A phenylalanine on a helix, grouped with leucines and a methionine in a hydrophobic patch, marks the site on our target, a DUF302 domain-containing protein from Rhodobacterales. The binder is a nanobody with binding loops CDR1, CDR2 and CDR3. All structures and outcomes here are computed, not measured.

Target: MRILMALVTGVFLAGTAMAGDNGIIRKESAQGVDETMDALQSALEGAGLTIFARVDHGAGAEGVGEDIGASQLLIFGNPKLGTQAMLDDRSAGLFLPMKVAVFEDETGKTMIAYEDPAAMLGQLGGVAEDAAYIQTMTGALGTFTDGAAQ

Starting binder: EVQLVESGGGLVQPGGSLRLSCAASGFTSSIDVMAWFRQAPGKEREGVSGIVTGLGITYYADSVKGRFTISSDNAKNTVYLQMNSLRPEDTAVYYCARPEEGFVNLLLPEEYDYWGKGTLVTVSS

Predicted complex (target, then binder):
Amino acid sequence: MRILMALVTGVFLAGTAMAGDNGIIRKESAQGVDETMDALQSALEGAGLTIFARVDHGAGAEGVGEDIGASQLLIFGNPKLGTQAMLDDRSAGLFLPMKVAVFEDETGKTMIAYEDPAAMLGQLGGVAEDAAYIQTMTGALGTFTDGAAQ
Amino acid sequence: EVQLVESGGGLVQPGGSLRLSCAASGFTSSIDVMAWFRQAPGKEREGVSGIVTGLGITYYADSVKGRFTISSDNAKNTVYLQMNSLRPEDTAVYYCARPEEGFVNLLLPEEYDYWGKGTLVTVSS
Repeated sequence: MRILMALVTGVFLAGTAMAGDNGIIRKESAQGVDETMDALQSALEGAGLTIFARVDHGAGAEGVGEDIGASQLLIFGNPKLGTQAMLDDRSAGLFLPMKVAVFEDETGKTMIAYEDPAAMLGQLGGVAEDAAYIQTMTGALGTFTDGAAQ
Repeated sequence: EVQLVESGGGLVQPGGSLRLSCAASGFTSSIDVMAWFRQAPGKEREGVSGIVTGLGITYYADSVKGRFTISSDNAKNTVYLQMNSLRPEDTAVYYCARPEEGFVNLLLPEEYDYWGKGTLVTVSS
């Protein structure tokens, strides 16, 4: 856990990329984009989360005559966590539901990207840096994206 | 009724091995997240290892990586903790735990709703 300092930090690392440069965590997947998305969606549904949307950016790009490779976004929610954040600061609704992008990069690798919950929500004045929902989202997103990346 | 029952604790010499079991019954959810925690005398309960069954994902505290292995037998609704190369500082009561919902931070005890009564592991010469 070399991870950064501040304090009481939560956990990591293993492929735990820290949000270094702009609050985005990135991981490589050993599977293709569709396979990674299917695994992630199935796991989140099995954990009781609602899948609100699965967006195919690659198909959207093709529709305007461009090729960006395979690129998809999963939008999903847990009202138990999201409601707590919005009770602390209503602006949290701008950043929820949670979302994970899975895409093929320029070298042909499948990548997973998502916002670090501490970076995403911690900028809000009503949200404590060590809020329980930040710890839950951080750990759970890490776990589920690690599972999908296998 | 939901139950978690640990077994396999005991007294073992440093460098020895033990295998803990946690049998679960009464749960109806389709996703099983299970974890092992431990509490040494005078210390807070700390996460040891967790598993998300169905994803094949396992997590370990840094202090046990390479020595402990978590696994599951879904047909028996049982999770195991194989503990090798045991050290005196591994002495603790070991608990298995399960959350109500599966979207959790695996090694934080506050995330867990159901707990076994624990099994004592003593590592002493």

Numbering is sequential along each chain, not an antibody scheme. Initially, binder Phe103 sits against that phenylalanine, target Phe144, and its hydrophobic neighbours. Each round makes substitutions in the best design so far, and only improvements carry forward.

Round 1. How do glycine 56 to serine, isoleucine 57 to glutamate, glutamate 101 to threonine and glutamate 111 to asparagine look for binding?

Prediction: Very poor, with no reliable pose. In the starting binder, Ile57 of CDR2 rests against target Asp146, and Glu111 of CDR3 hydrogen-bonds to target Thr136. A glutamate beside that aspartate may be repelled.

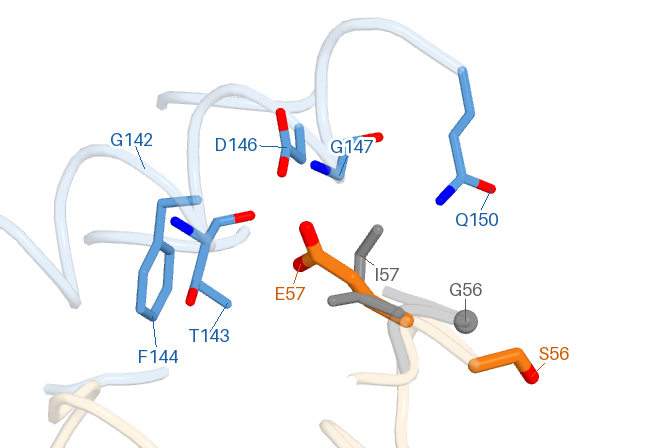
Isoleucine 57 to glutamate and glycine 56 to serine on the earlier pose near target Asp146, with old side chains gray, new ones orange and target residues blue. These views use one predicted model apiece and draw its polar contacts as dashes; the description keeps to bonds found in a majority of the models.

Round 2. Is glutamate 101 to aspartate with leucine 108 to glycine better, worse or a tie?

Prediction: Far worse, and the binder cannot be placed confidently. Its Glu101 only grazes target Lys80, while Leu108 leans on target Gln135. Shortening both may deprive CDR3 of support.

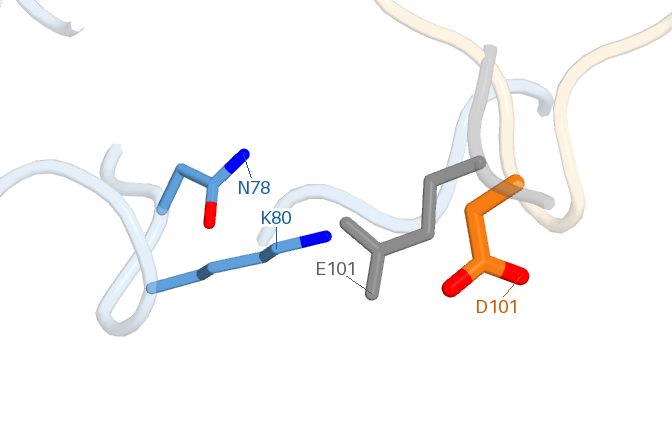
Glutamate 101 to aspartate, overlaid on the earlier pose beside target Asn78 and Lys80.

Round 3. How do glycine 56 to glutamine, asparagine 105 to leucine, leucine 106 to tyrosine and glutamate 111 to phenylalanine affect the bound state?

Prediction: It is greatly destabilised, leaving the pose uncertain. Binder Asn105 and Glu111 hydrogen-bond to the target's Gln135 backbone and Thr136 respectively. Their hydrophobic replacements cannot, which may contribute.

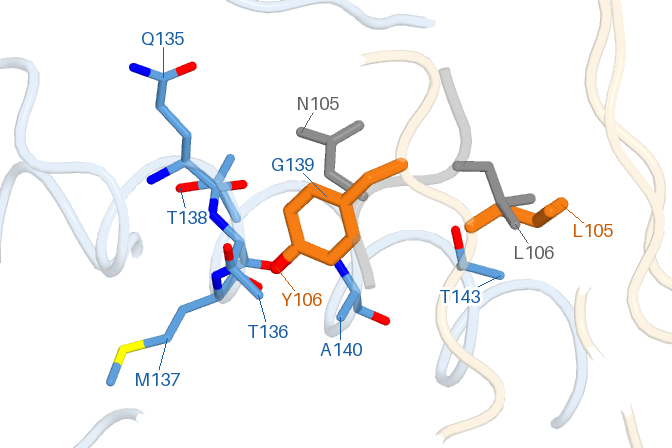
Leucine 106 to tyrosine and asparagine 105 to leucine on the earlier pose, near target Gln135 and Thr143.

Round 4. Briefly, what is expected from isoleucine 57 to asparagine and phenylalanine 103 to tryptophan?

Prediction: Enhanced binding, so both carry forward. Binder Asn57 trades some packing for a hydrogen bond to the backbone of target Thr143. Trp103 meets the same target residues as before, including Leu44, Met98 and Phe144, and its larger ring may fill the patch better. Either substitution could be responsible.

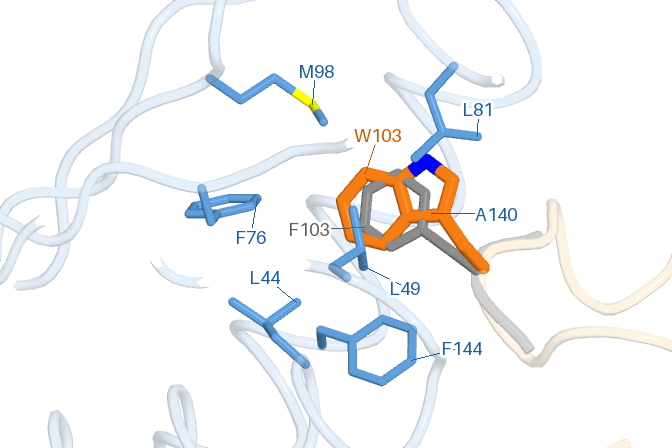
Phenylalanine 103 to tryptophan among target Leu44, Met98 and Phe144.

Round 5. How do glycine 102 to leucine and glutamate 110 to serine alter the interaction?

Prediction: It is enhanced, and both stay. Leu102 packs against target Ala47, which glycine hardly reaches, while binder position 110 makes no lasting contact either way. Binder Glu101 also gains a salt bridge to target Lys80, perhaps through an adjustment of CDR3.

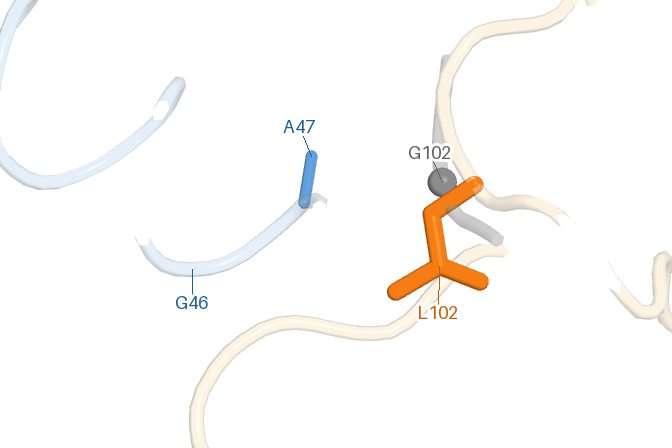
Glycine 102 to leucine beside target Gly46 and Ala47.

Round 6. Which way does binding move with asparagine 57 to phenylalanine, glutamate 101 to aspartate, tryptophan 103 to phenylalanine and leucine 108 to glycine?

Prediction: Downward. The pose shifts, and binder positions 57 and 105 lose their hydrogen bonds to the target backbone. Fresh packing by Phe57 apparently fails to compensate, although Asp101 keeps the salt bridge to target Lys80.

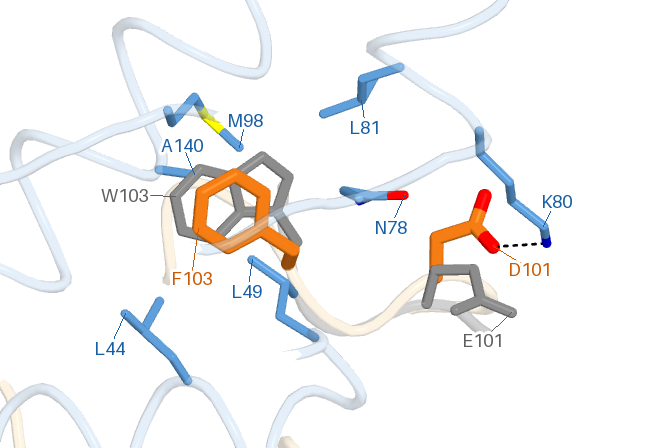
Tryptophan 103 to phenylalanine and glutamate 101 to aspartate, with target Leu49 and Lys80.

Round 7. How do valine 52 to isoleucine and leucine 55 to lysine look for binding?

Prediction: Poor; binding deteriorates sharply. Leu55 lies against target Ala43 and Gly147, whereas Lys55 merely brushes the surface, and Ile52 adds no packing. CDR2 also loses hydrogen bonds to target Thr143 and Asp146, suggesting that the loop loosens.

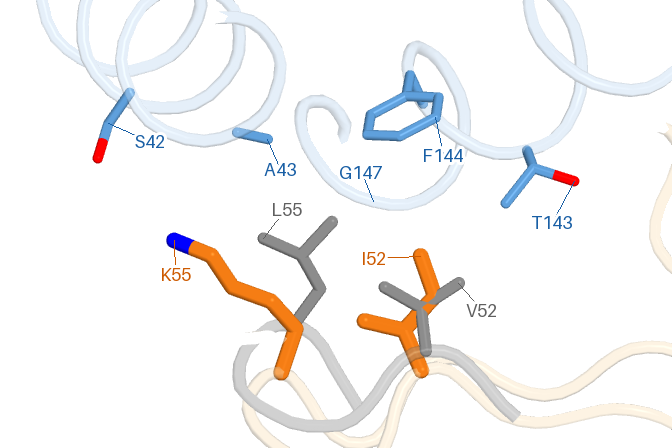
Leucine 55 to lysine and valine 52 to isoleucine near target Ala43 and Thr143.

Round 8. Better, worse or tie: leucine 55 to threonine, tyrosine 59 to glutamine, asparagine 105 to threonine and glutamate 111 to threonine?

Prediction: Far worse, without a dependable pose. Binder Tyr59, Asn105 and Glu111 all hydrogen-bond to the target. Their replacements remain polar but may not reach the same partners.

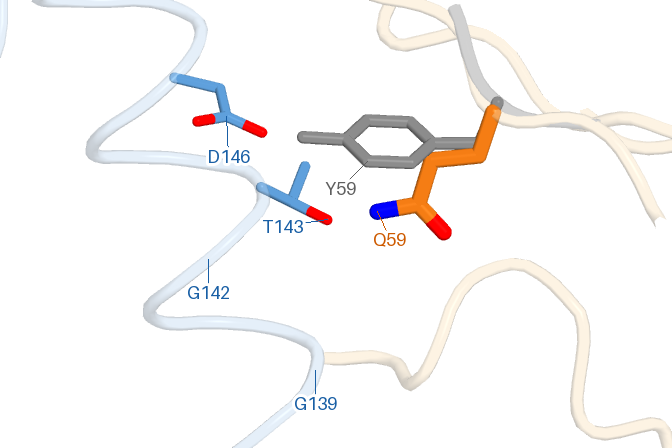
Tyrosine 59 to glutamine on the earlier pose, beside target Thr143 and Asp146.

Round 9. What do asparagine 57 to aspartate and valine 104 to alanine do to the bound state?

Prediction: It is strongly destabilised, and no clear pose emerges. Binder Val104 makes only glancing contact, so suspicion falls on Asp57, which loses asparagine's hydrogen-bond donor and brings negative charge near target Asp146.

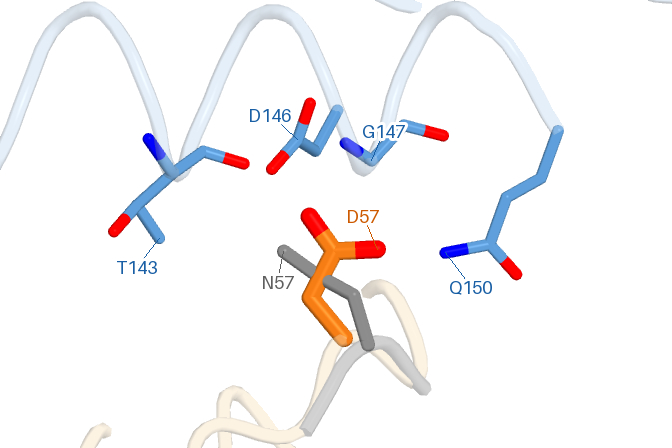
Asparagine 57 to aspartate on the earlier pose, near target Thr143 and Asp146.

Round 10. In short, what should we expect from leucine 102 to tryptophan and tryptophan 103 to isoleucine?

Prediction: Greatly diminished binding, with placement uncertain. Isoleucine probably underfills the patch that binder Trp103 occupies, while tryptophan may be too bulky where Leu102 meets target Ala47.

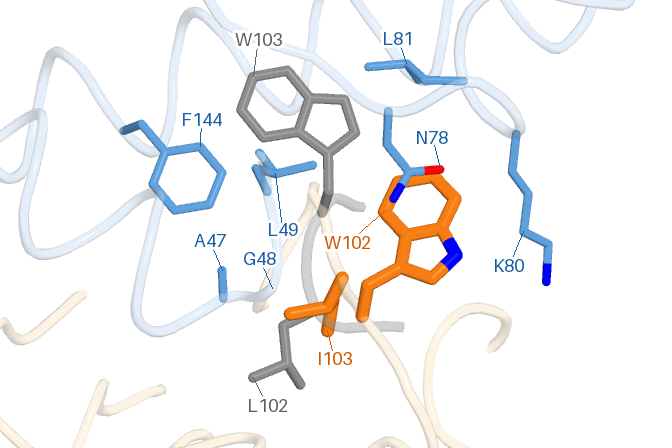
Tryptophan 103 to isoleucine and leucine 102 to tryptophan, with target Ala47 and Phe144.

Round 11. How do isoleucine 31 to histidine, valine 52 to isoleucine, leucine 55 to lysine and leucine 102 to glycine alter the interaction?

Prediction: It is enhanced, and all are kept. The pose shifts: Lys55 forms a salt bridge with target Glu45, Ile52 meets target Ala43 and Gly46, and His31 in CDR1 rests on target Ala47, which Gly102 now only skims. Binder Asp32 and Asn57 bond to the target backbone at Gly46 and Ala39, while CDR2 gives up its bonds to target Thr143 and Asp146. The pair rejected in round 7 thus seems to depend on its surroundings.

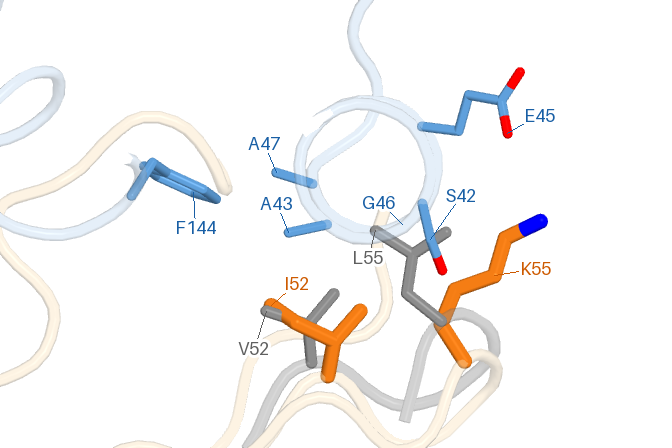
Leucine 55 to lysine and valine 52 to isoleucine near target Glu45 and Gly46, with the old binder overlaid on the new pose.

Round 12. Which direction does binding take with histidine 31 to threonine, asparagine 57 to isoleucine and tryptophan 103 to phenylalanine?

Prediction: Steeply downward. Thr31 and Phe103 keep their predecessors' partners, but Ile57 cannot reproduce the hydrogen bonds to target Ala39 and Ser42. The salt bridge to target Glu45 also disappears. These losses and the smaller ring may share the blame.

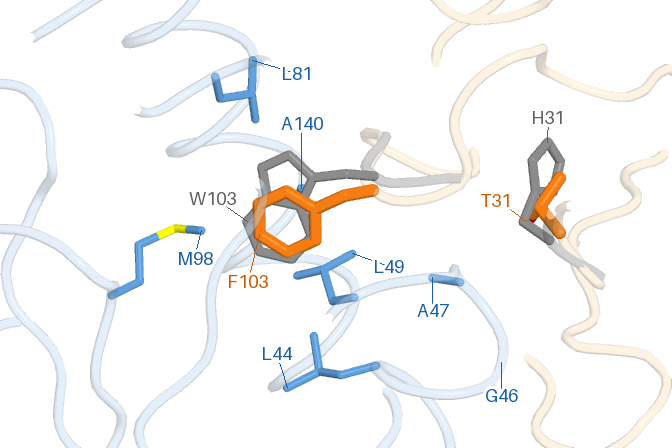
Tryptophan 103 to phenylalanine and histidine 31 to threonine, with target Leu44 and Ala47.

Round 13. How do isoleucine 52 to phenylalanine, glycine 102 to asparagine, asparagine 105 to proline and leucine 106 to isoleucine look?

Prediction: Very poor for binding, with no trustworthy pose. Binder Asn105 now hydrogen-bonds to target Thr143, and Leu106 covers target Phe144. Proline forfeits that bond and may distort CDR3, while Phe52 may crowd target Ala43 and Gly46.

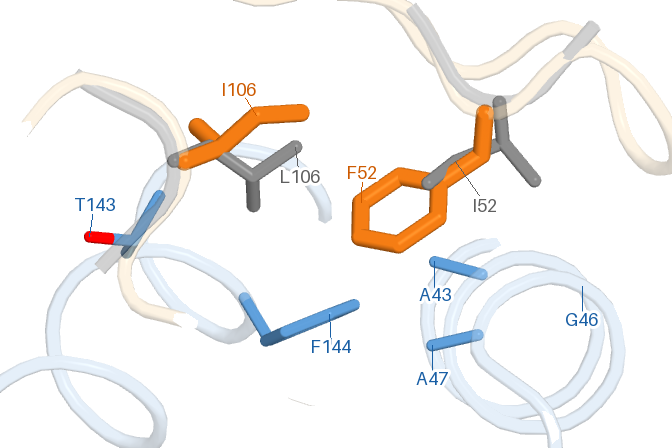
Isoleucine 52 to phenylalanine and leucine 106 to isoleucine on the earlier pose, near target Ala43 and Phe144.

Round 14. Better, worse or tie: aspartate 32 to tyrosine, threonine 58 to glutamate and tyrosine 59 to histidine?

Prediction: Far worse. Tyr32 preserves the backbone bond to target Gly46, but position 58 loses its bond to target Gln150, and His59 no longer packs against target Gly147. Links to target Glu45 and Ala39 also vanish, suggesting a wider disturbance of CDR2.

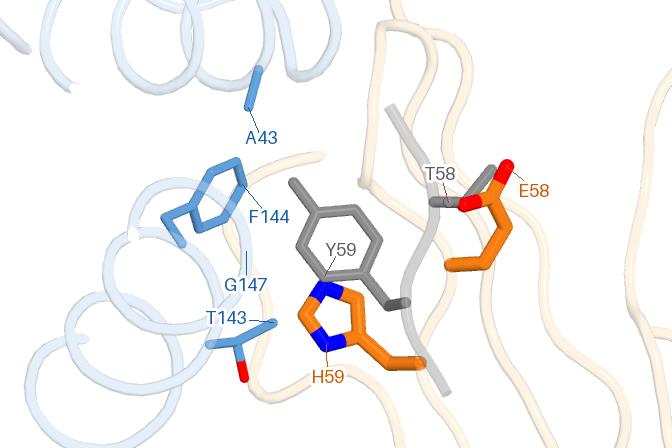
Tyrosine 59 to histidine and threonine 58 to glutamate near target Thr143 and Gly147.

Round 15. How does the bound state respond to glutamate 101 to asparagine and valine 104 to aspartate?

Prediction: It is severely destabilised, and the pose is unresolved. Neutral Asn101 cannot keep the salt bridge to target Lys80, and Asp104 would put a charge near hydrophobic target Ala140 and Phe144. Either could be costly.

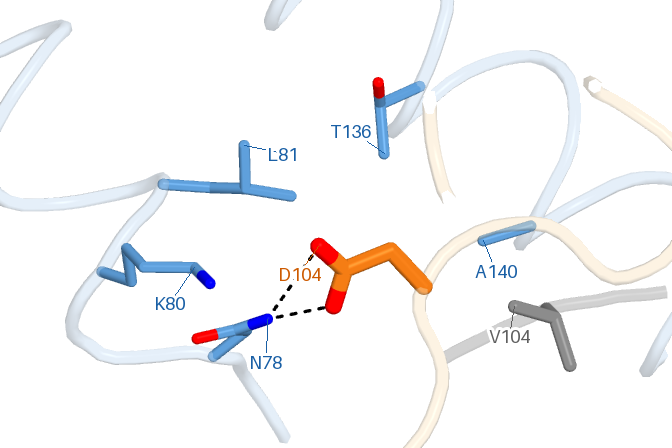
Valine 104 to aspartate, with target Lys80, Leu81 and Ala140.

Round 16. Which way does binding move with serine 30 to aspartate, tyrosine 59 to valine and leucine 108 to glycine?

Prediction: Upward, so all are retained. Val59 keeps contact with target Gly147, while binder positions 30 and 108 still contribute little or none. The backbone of binder Leu106 takes over from Asn105 in bonding to target Thr143, and the salt bridge to target Glu45 is lost. These contacts do not clearly explain the gain.

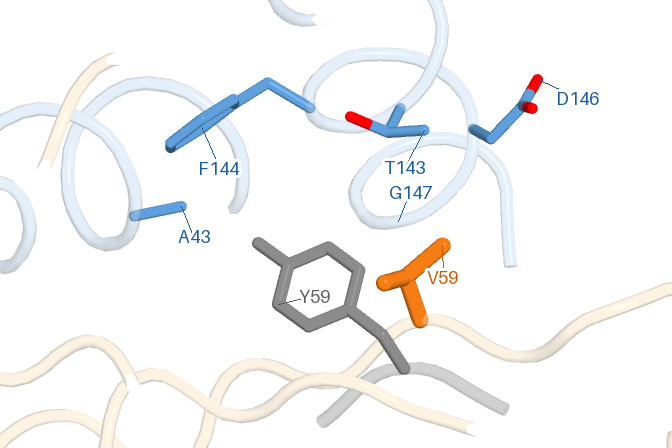
Tyrosine 59 to valine near target Thr143 and Gly147.

The round 16 design is the best overall, with a confidently modelled interface and far better predicted binding than the start.

Final binder: EVQLVESGGGLVQPGGSLRLSCAASGFTSDHDVMAWFRQAPGKEREGVSGIITGKGNTVYADSVKGRFTISSDNAKNTVYLQMNSLRPEDTAVYYCARPEEGWVNLLGPSEYDYWGKGTLVTVSS

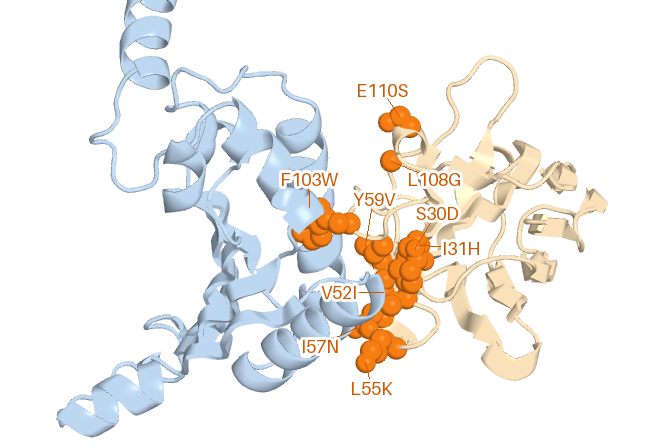
The final complex, with the target pale blue, the binder pale orange and side chains that differ from the start as orange spheres.

What does this target want? The predictions favour a large aromatic at binder position 103, against target Leu44, Leu49, Phe76, Leu81, Met98, Ala140, Leu141 and Phe144. Every improved design has tryptophan there, although it is never tested alone. Around it, they favour an acid at binder position 101 for target Lys80, leucine at 106 against target Thr143 and Phe144, and keeping binder Asn105 and Glu111.

Along the target helix from Ala39 to Ala47, small residues leave the backbone accessible. Here the predictions favour close packing from binder His31, Val33 and Ile52, a backbone hydrogen bond from position 32, and a neutral hydrogen-bonding side chain at 57. The salt bridge from binder Lys55 appears dispensable.

They disfavour variants with acids at binder positions 57 or 104, isoleucine at 103, or several hydrogen bonds removed without replacement. Each lesson comes from combined substitutions, so it is worth retesting whenever the pose moves.